# Reading the interface between a minibinder and a HEPN domain

Our target is a bacterial HEPN domain-containing protein: MFLKIKLLKYYKMFEKFIFSDGQVEKYYKSASRDFKIANQAEETEVNFRFCYDALLKLAIAVCAKNNLRIKSRQGHHIKLIDKLAEIFRNDDIKIIGQEMRSKRNWDLYGGGILISKKEAAEYLKWTADIFRQGDDYLHKHKRLL

And here is our starting minibinder, 65 residues long: MTLEEELAEIKAEMARLQAEADRVEKRRRQGKGPKETLMLLPIDGELDALQDYKERVEKAIAEQQ

Structure prediction before any mutation:
Amino acid sequence: MFLKIKLLKYYKMFEKFIFSDGQVEKYYKSASRDFKIANQAEETEVNFRFCYDALLKLAIAVCAKNNLRIKSRQGHHIKLIDKLAEIFRNDDIKIIGQEMRSKRNWDLYGGGILISKKEAAEYLKWTADIFRQGDDYLHKHKRLL
Amino acid sequence: MTLEEELAEIKAEMARLQAEADRVEKRRRQGKGPKETLMLLPIDGELDALQDYKERVEKAIAEQQ
């Protein structure tokens, strides 16, 4: 029994897949576009929702840079956040990203979300730091030849 | 609406979203990867939120017993 349970737990949520530089850049540009929308909107709810979407798309771009493609299954947002935290060696991504995920889920199907303007601004500022780390990670060293 | 009816509606919506995700995944594996990967993100996010909702309703039903 325990061996079968461990084998099921070893089932990877990611598969190896070769991405071109162009594909990685398309993911990154999509993430950046959402983050720009998040920063430019007046509505707190749009600030938060697009900020969260941008973070997830950045995780996809970073995974693609590492030839990792997430499989279509429940829990993919959890795994994307955790993988981004792992690749960036930044535990704040796990803590704050999962906090954002929980608030987003409550907003959709809970009693509504009450994100203050201050909280949204803090998420935007923190996510901007993560995007600077992402830009450095994806573009720091030009590929030669 | 009863908790049992609410749970049934959650399950039906999750089944609908999973079927859509399966169709998009099939297209992704047929070599249309980047667009389909981005299309899956909101579907997987909705399923994630519905799983949390489902668990809350299941807990409430159990507490009625």
């Amino acid at each position: 029994m325990f061996l079968k349970i461990k084998l099921l737990k070893y089932y990877k949520m990611f598969e190896k897949f070769i991405f071109s530089d162009g594909q990685v850049e398309k993911y990154y540009k999509s993430a950046s576009r959402d983050f720009k929308i998040a920063n430019q909107a007046e509505e707190t709810e749009v600030n938060f929702r697009f900020c969260y979407d941008a973070l997830l798309k950045l995780a996809i771009a970073v995974c693609a840079k590492n030839n990792l493609r997430i499989k279509s299954r429940q829990g993919h947002h959890i795994k994307l956040i955790d993988k981004l935290a792992e690749i960036f060696r930044n535990d704040d991504i796990k803590i704050i990203g999962q906090e954002m995920r929980s608030k987003r889920n409550w907003d959709l199907y809970g009693g509504g979300i009450l994100i203050s303007k201050k909280e949204a601004a803090e998420y935007l500022k923190w996510t901007a730091d993560i995007f600077r780390q992402g830009d450095d990670y994806l573009h720091k060293h030009k590929r030669l030849l | 609406m009863t908790l049992e009816e609410e749970l049934a509606e959650i399950k039906a919506e999750m089944a609908r979203l999973q079927a859509e995700a399966d169709r998009v995944e099939k297209r992704r594996r047929q070599g249309k990867g980047p667009k389909e990967t981005l299309m899956l993100l909101p579907i997987d996010g909705e399923l994630d939120a519905l799983q949390d909702y489902k668990e809350r309703v299941e807990k409430a039903i159990a507490e009625q017993q």

Let's look at the site. The binder has two helices joined by a loop, and helix 2 makes most of the contacts. It begins beside the target's Tyr27, passes Leu56, Lys57, Ile60 and His76, and continues toward Arg101, Asn105 and Tyr109. The end of helix 1 sits near the target's Glu15 and Arg69.

Everything here, structures and binding outcomes alike, is computed rather than measured. We compare each design with the baseline, meaning the best design so far.

## The middle of helix 2

We begin with L41I and L50M, which together make for a far worse predicted binder. In the baseline, Leu41 nestles against the target's Leu56, Lys57 and Ile60, while Leu50 rests on target Tyr109. Both replacements are hydrophobic but differ in shape. The variant cannot be placed reliably, so we can't tell which substitution is responsible.

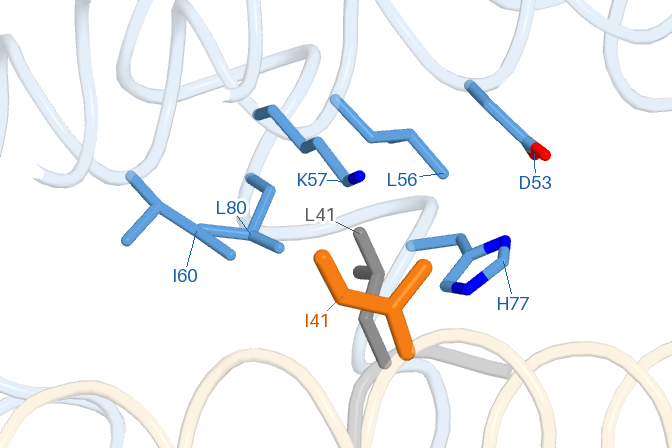
L41I near target Leu56, Lys57 and Ile60, with the old side chain gray, the new one orange and target residues blue. Throughout, dashed lines are the polar contacts of just the one model drawn; the description keeps to bonds found in a majority of the models.

The D44Q variant loses a great deal of predicted affinity. The binder's Asp44 lies against target His76 and hydrogen bonds to it. Glutamine is longer and uncharged, but with no dependable model of this complex, the reason stays open.

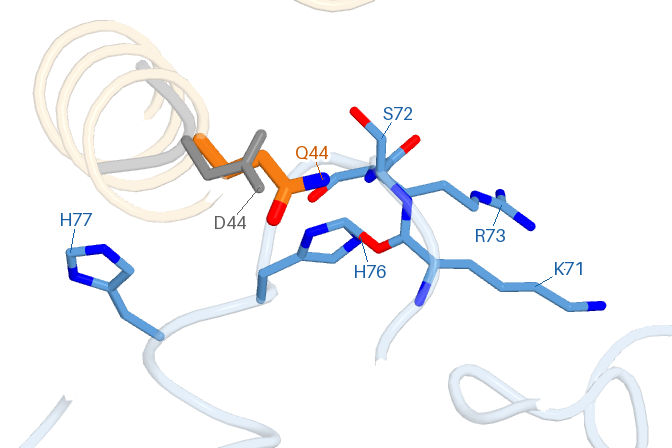
D44Q laid onto the earlier design's pose, near target Ser72, Arg73 and His76.

Relative to the baseline, D48W makes the predicted interaction much weaker. The binder's Asp48 forms a salt bridge with target Arg101 and a hydrogen bond with Asn105. The variant's position is uncertain, but a bulky, neutral ring presumably cannot stand in for that small carboxylate.

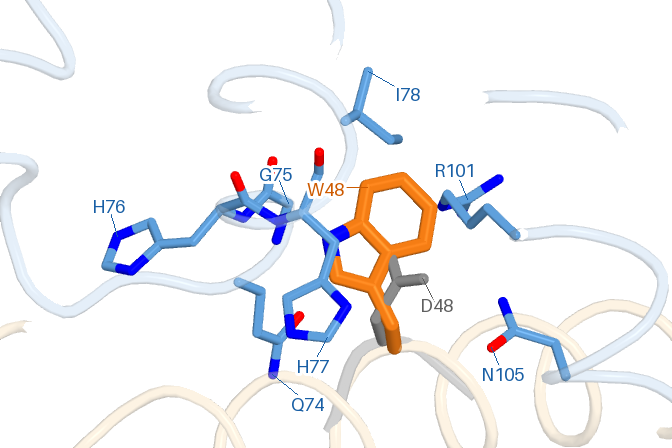
D48W laid onto the earlier design's pose, near target Ile78, Arg101 and Asn105.

## The loop and the length of helix 2

K32S, in the binder's loop, is expected to raise affinity. Lys32 has no lasting contact with the target, whereas serine settles against target Phe17. Removing a positive charge near an arginine- and lysine-rich surface may also help. We carry K32S into the baseline.

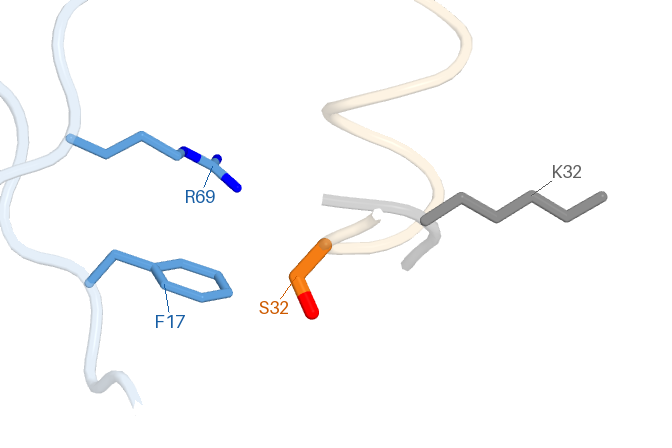
K32S with target Phe17 and Arg69.

For the L41S variant, predicted affinity declines sharply. The backbone at binder position 41 still hydrogen bonds to target His77, but the side-chain contacts with Leu56, Lys57 and Ile60 disappear. Serine is small and polar, so I read this as the cost of leaving a hydrophobic patch uncovered.

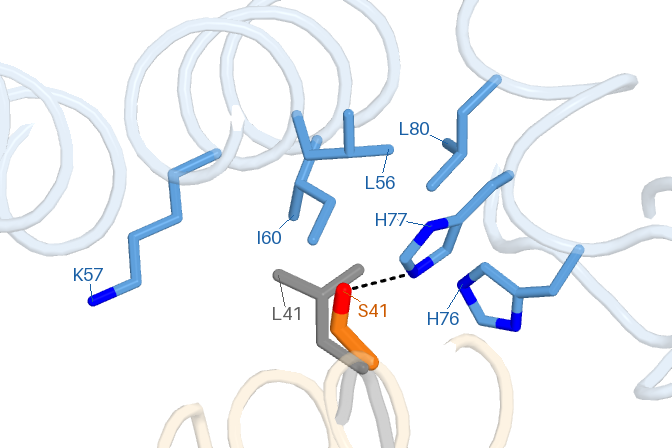
L41S with target Leu56, Lys57, Ile60 and His77.

With E46I and D52H, the modelled interaction is greatly weakened. Isoleucine still touches target Tyr109 but lacks the hydrogen bond that Glu46 makes there. Histidine hydrogen bonds to target Arg101, giving up Asp52's salt bridge to that residue and its hydrogen bond to Asn105. Either loss could matter, and a new bond from binder Ser32 to target Gln23 doesn't make up the difference.

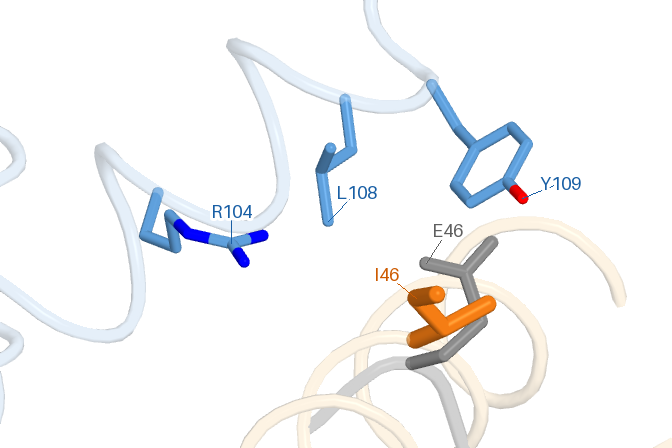
E46I with target Arg104, Leu108 and Tyr109.

Against this target, T37I makes for a worse predicted binder. Near the start of helix 2, Thr37 touches target Tyr27 and Ile60 and hydrogen bonds to the tyrosine. Isoleucine keeps Ile60 and reaches Phe19 and Arg69, but loses Tyr27. Threonine's hydroxyl seems to be worth more than the extra hydrophobic surface.

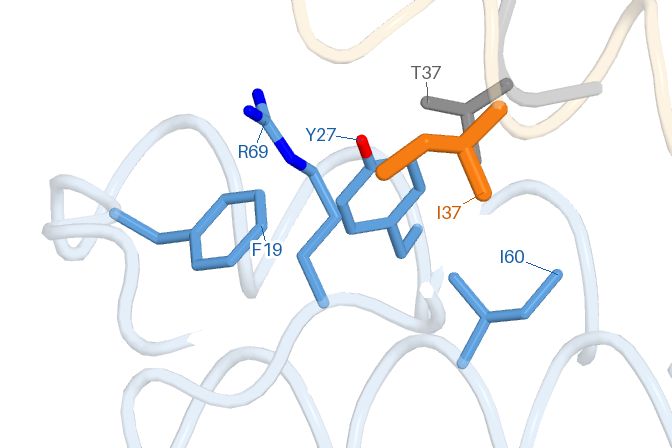
T37I with target Phe19, Tyr27, Ile60 and Arg69.

## Around the target's Arg69 and Arg101

The variant with R28Y and L40I loses predicted affinity. Arg28, on helix 1, sits close to the like charge of target Arg69 but also hydrogen bonds to the backbone of Ile70. Tyrosine trades that bond for one to Arg69. Meanwhile, Leu40's contact with target Ser72 gives way to a glancing one with His76, and binder Leu41 loses target Lys57. So relieving the apparent repulsion isn't enough in this pair.

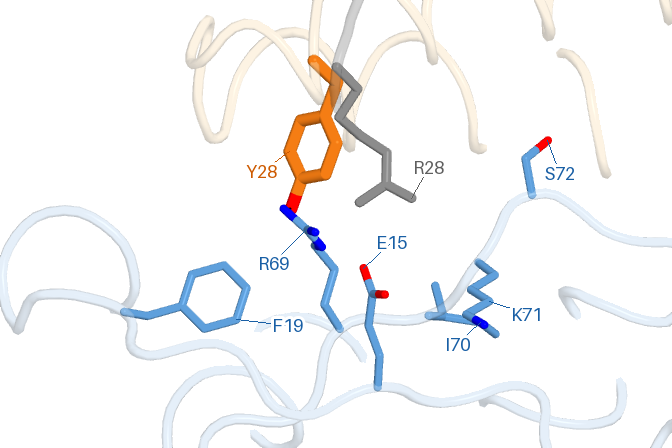
R28Y with target Glu15, Arg69 and Ile70.

Compared with the baseline, D48Y makes the predicted interaction far weaker. Tyrosine can hydrogen bond, but it cannot supply the charge that binder Asp48 offers target Arg101, and it needs more room. That is an inference from chemistry, since no trustworthy arrangement emerges for the complex.

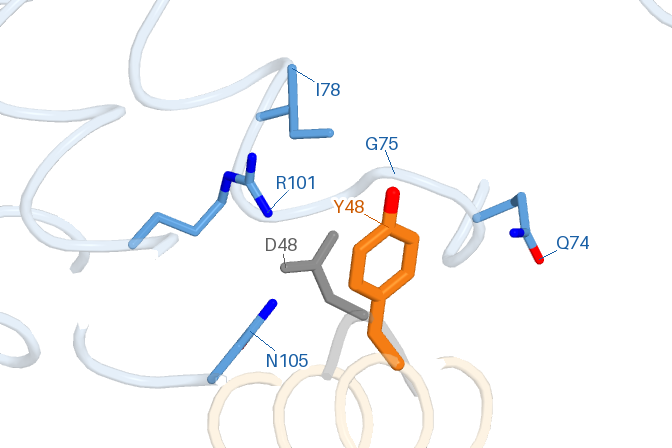
D48Y with target Ile78, Arg101 and Asn105.

G31D together with D48W is expected to lower affinity substantially. Gly31, in the loop, only grazes target Arg69, while Asp48 again surrenders its links to target Arg101 and Asn105. The binding mode is unresolved. D48W alone already brings a large predicted loss, so we learn little about G31D.

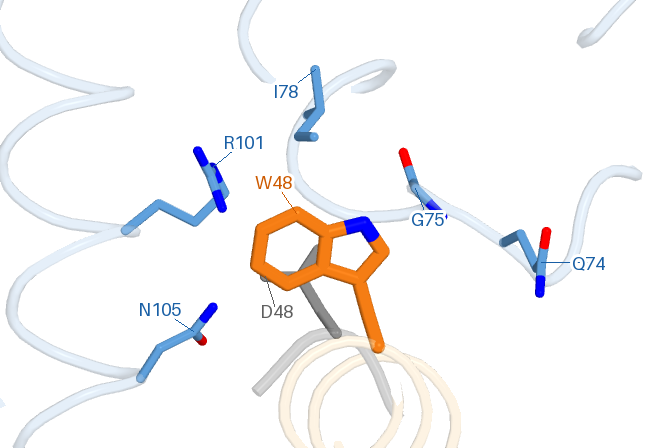
D48W with target Gln74, Arg101 and Asn105.

For the variant with R29D and P34V, predicted affinity improves. Arg29 only brushes target Arg69, whereas aspartate forms a salt bridge with it, turning like charges into opposite ones. At the start of helix 2, valine keeps proline's contacts with target Gln23 and Tyr27 and adds Lys26. Binder Glu25 also gains a salt bridge to target Arg73, though Leu40 loses target Ser72. We can't divide the credit, and both substitutions join the baseline.

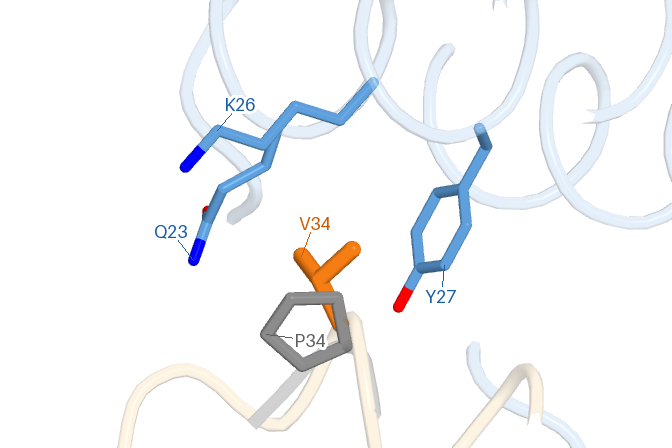
P34V with target Gln23, Lys26 and Tyr27.

With R28H and A49Y, the modelled interaction is much weakened. Histidine makes only a faint contact with target Arg69 and loses Arg28's bond to the Ile70 backbone. Ala49 fits against target Asn105, Leu108 and Tyr109; tyrosine there loses Leu108. The binder's Leu50 and Arg56 also let go of Tyr109, suggesting that the larger ring may push this stretch of helix away.

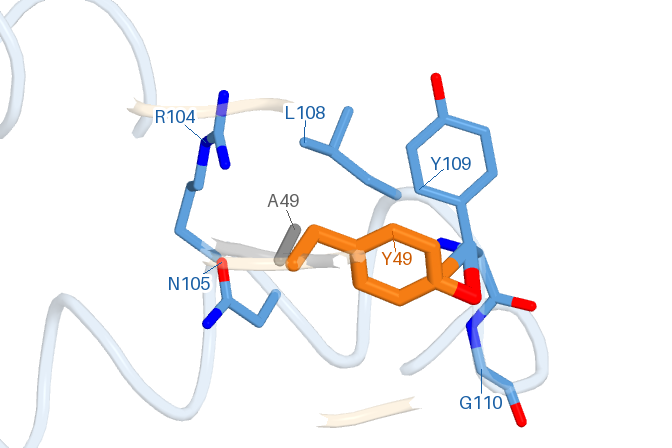
A49Y with target Asn105, Leu108 and Tyr109.

## From the target's Tyr27 to Tyr109

V34F with E46P makes for a much poorer predicted binder. Phenylalanine retains valine's contacts with target Lys26 and Tyr27 but drops Gln23. Proline loses Glu46's hydrogen bond to target Tyr109 and hardly reaches the surface. Bonds from the binder's Gly45 to target His77 and from Arg56 to the Tyr109 backbone also vanish. A mid-helix proline could well distort the backbone, though this pair doesn't isolate it.

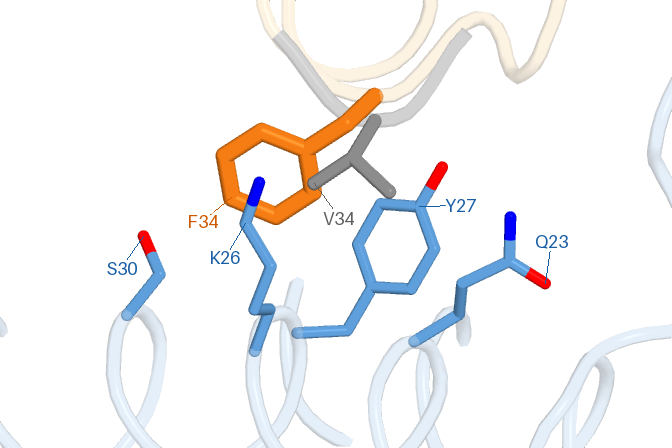
V34F with target Gln23, Lys26 and Tyr27.

The variant with L38F and D44L gains predicted affinity. Phenylalanine meets the same target residues as Leu38, namely Tyr27, Ser30 and Lys57, with a broader surface. Leu44 gives up aspartate's salt bridge to target Arg73 and hydrogen bond to His76, yet lies against both and adds Ser72. On helix 1, Gln18 and Glu25 now hydrogen bond to target Ser72, as Glu25 releases Arg73.

Remember that glutamine at binder position 44 fares badly. Perhaps leucine's nonpolar surface compensates for the missing charge where glutamine's cannot, or perhaps L38F supplies the gain. We carry both forward.

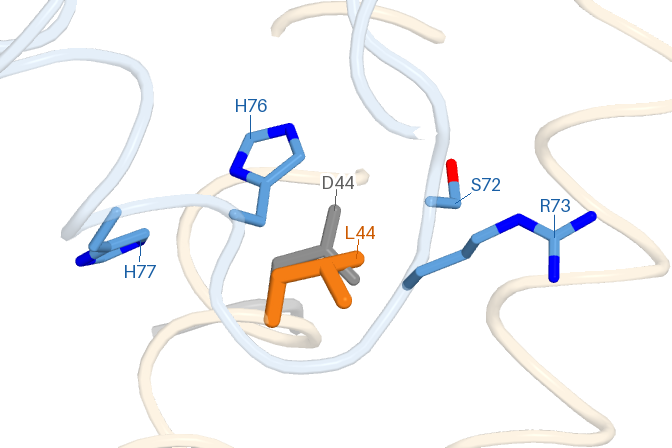
D44L with target Ser72, Arg73 and His76.

Relative to this baseline, L41K and E46D make the predicted interaction far weaker. Notice that each creates a salt bridge, Lys41 with target Asp53 and Asp46 with target Arg104. But lysine loses leucine's contact with target Ile60, and the shorter aspartate leaves Tyr109. The new charge pairs apparently don't repay the lost fit.

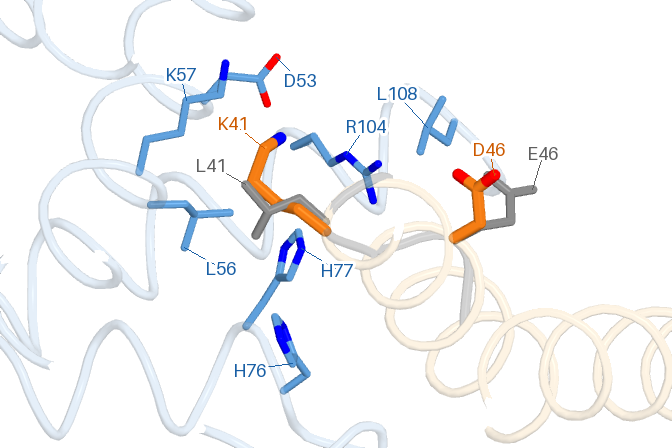
L41K and E46D with target Asp53, Leu56, Lys57 and Arg104.

E25L and R28Q, both on helix 1, are expected to lower affinity greatly. Leucine touches target Arg73 but cannot make Glu25's hydrogen bonds to Ser72. Glutamine stays against target Arg69, without the salt bridge Arg28 now makes to Glu15 or its bond to the Ile70 backbone. Binder Gln18 and Leu44 lose Ser72 as well, so the cost probably lies in dismantling this polar network.

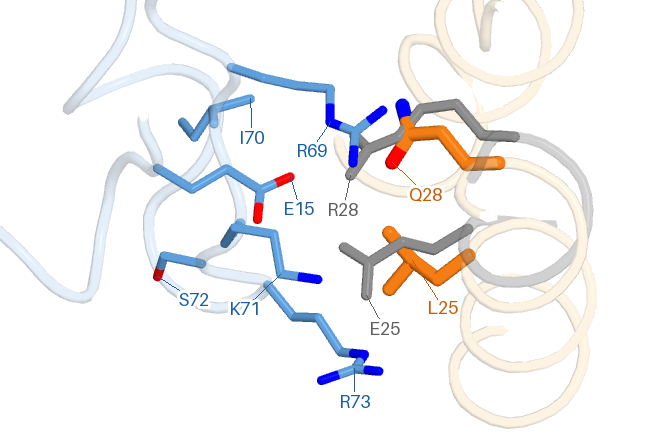
R28Q and E25L with target Glu15, Arg69, Ile70, Ser72 and Arg73.

For the variant with T37R and L44P, predicted affinity falls steeply. A long, charged arginine replaces the threonine that fits against target Tyr27 and Ile60. Proline replaces the leucine beside target Ser72, Arg73 and His76, and may bend helix 2. Either could be disruptive, but the model is too uncertain to show how.

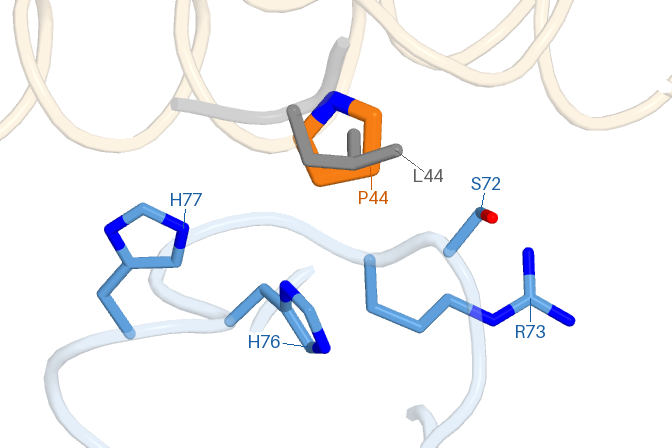
L44P with target Ser72, Arg73 and His76.

## The whole interface

The best design overall carries R29D, K32S, P34V, L38F and D44L. It is predicted to bind far better than the start, with a confidently modelled interface.

Here is its sequence: MTLEEELAEIKAEMARLQAEADRVEKRRDQGSGVKETFMLLPILGELDALQDYKERVEKAIAEQQ

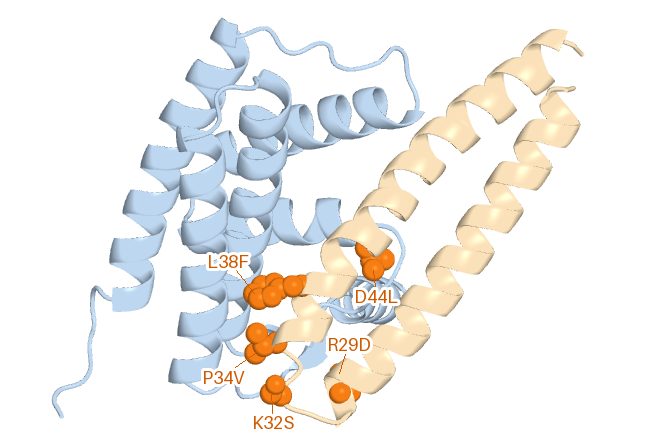
The final complex, with the target pale blue, the binder pale orange and side chains that differ from the start as orange spheres.

So what does this target want? On the binder's helix 2, the predictions favor leucine at 41 against target Leu56, Lys57 and Ile60, and threonine at 37 to hydrogen bond with target Tyr27. They favor aspartate at 48 facing target Arg101 and Asn105. On evidence from paired substitutions, they also favor keeping the binder's Asp52 beside it, with Glu46 and a small Ala49 against target Tyr109.

In the loop, serine at 32 is preferred to lysine. Helix 1 does best with Glu25 bonding to target Ser72, Arg28 reaching target Glu15 and the Ile70 backbone, and Asp29 pairing with target Arg69. The binder's hydrophobic Val34 and Phe38 suit the area around target Tyr27, and Leu44 suits that around target His76, though these three and Asp29 show their gains only in pairs.

The predictions argue against aromatic rings at 48, polar or charged side chains at 41, and glutamine at 44. Designs with proline in the middle of helix 2 also fare badly. And be wary of a new salt bridge that comes at the price of a close existing fit.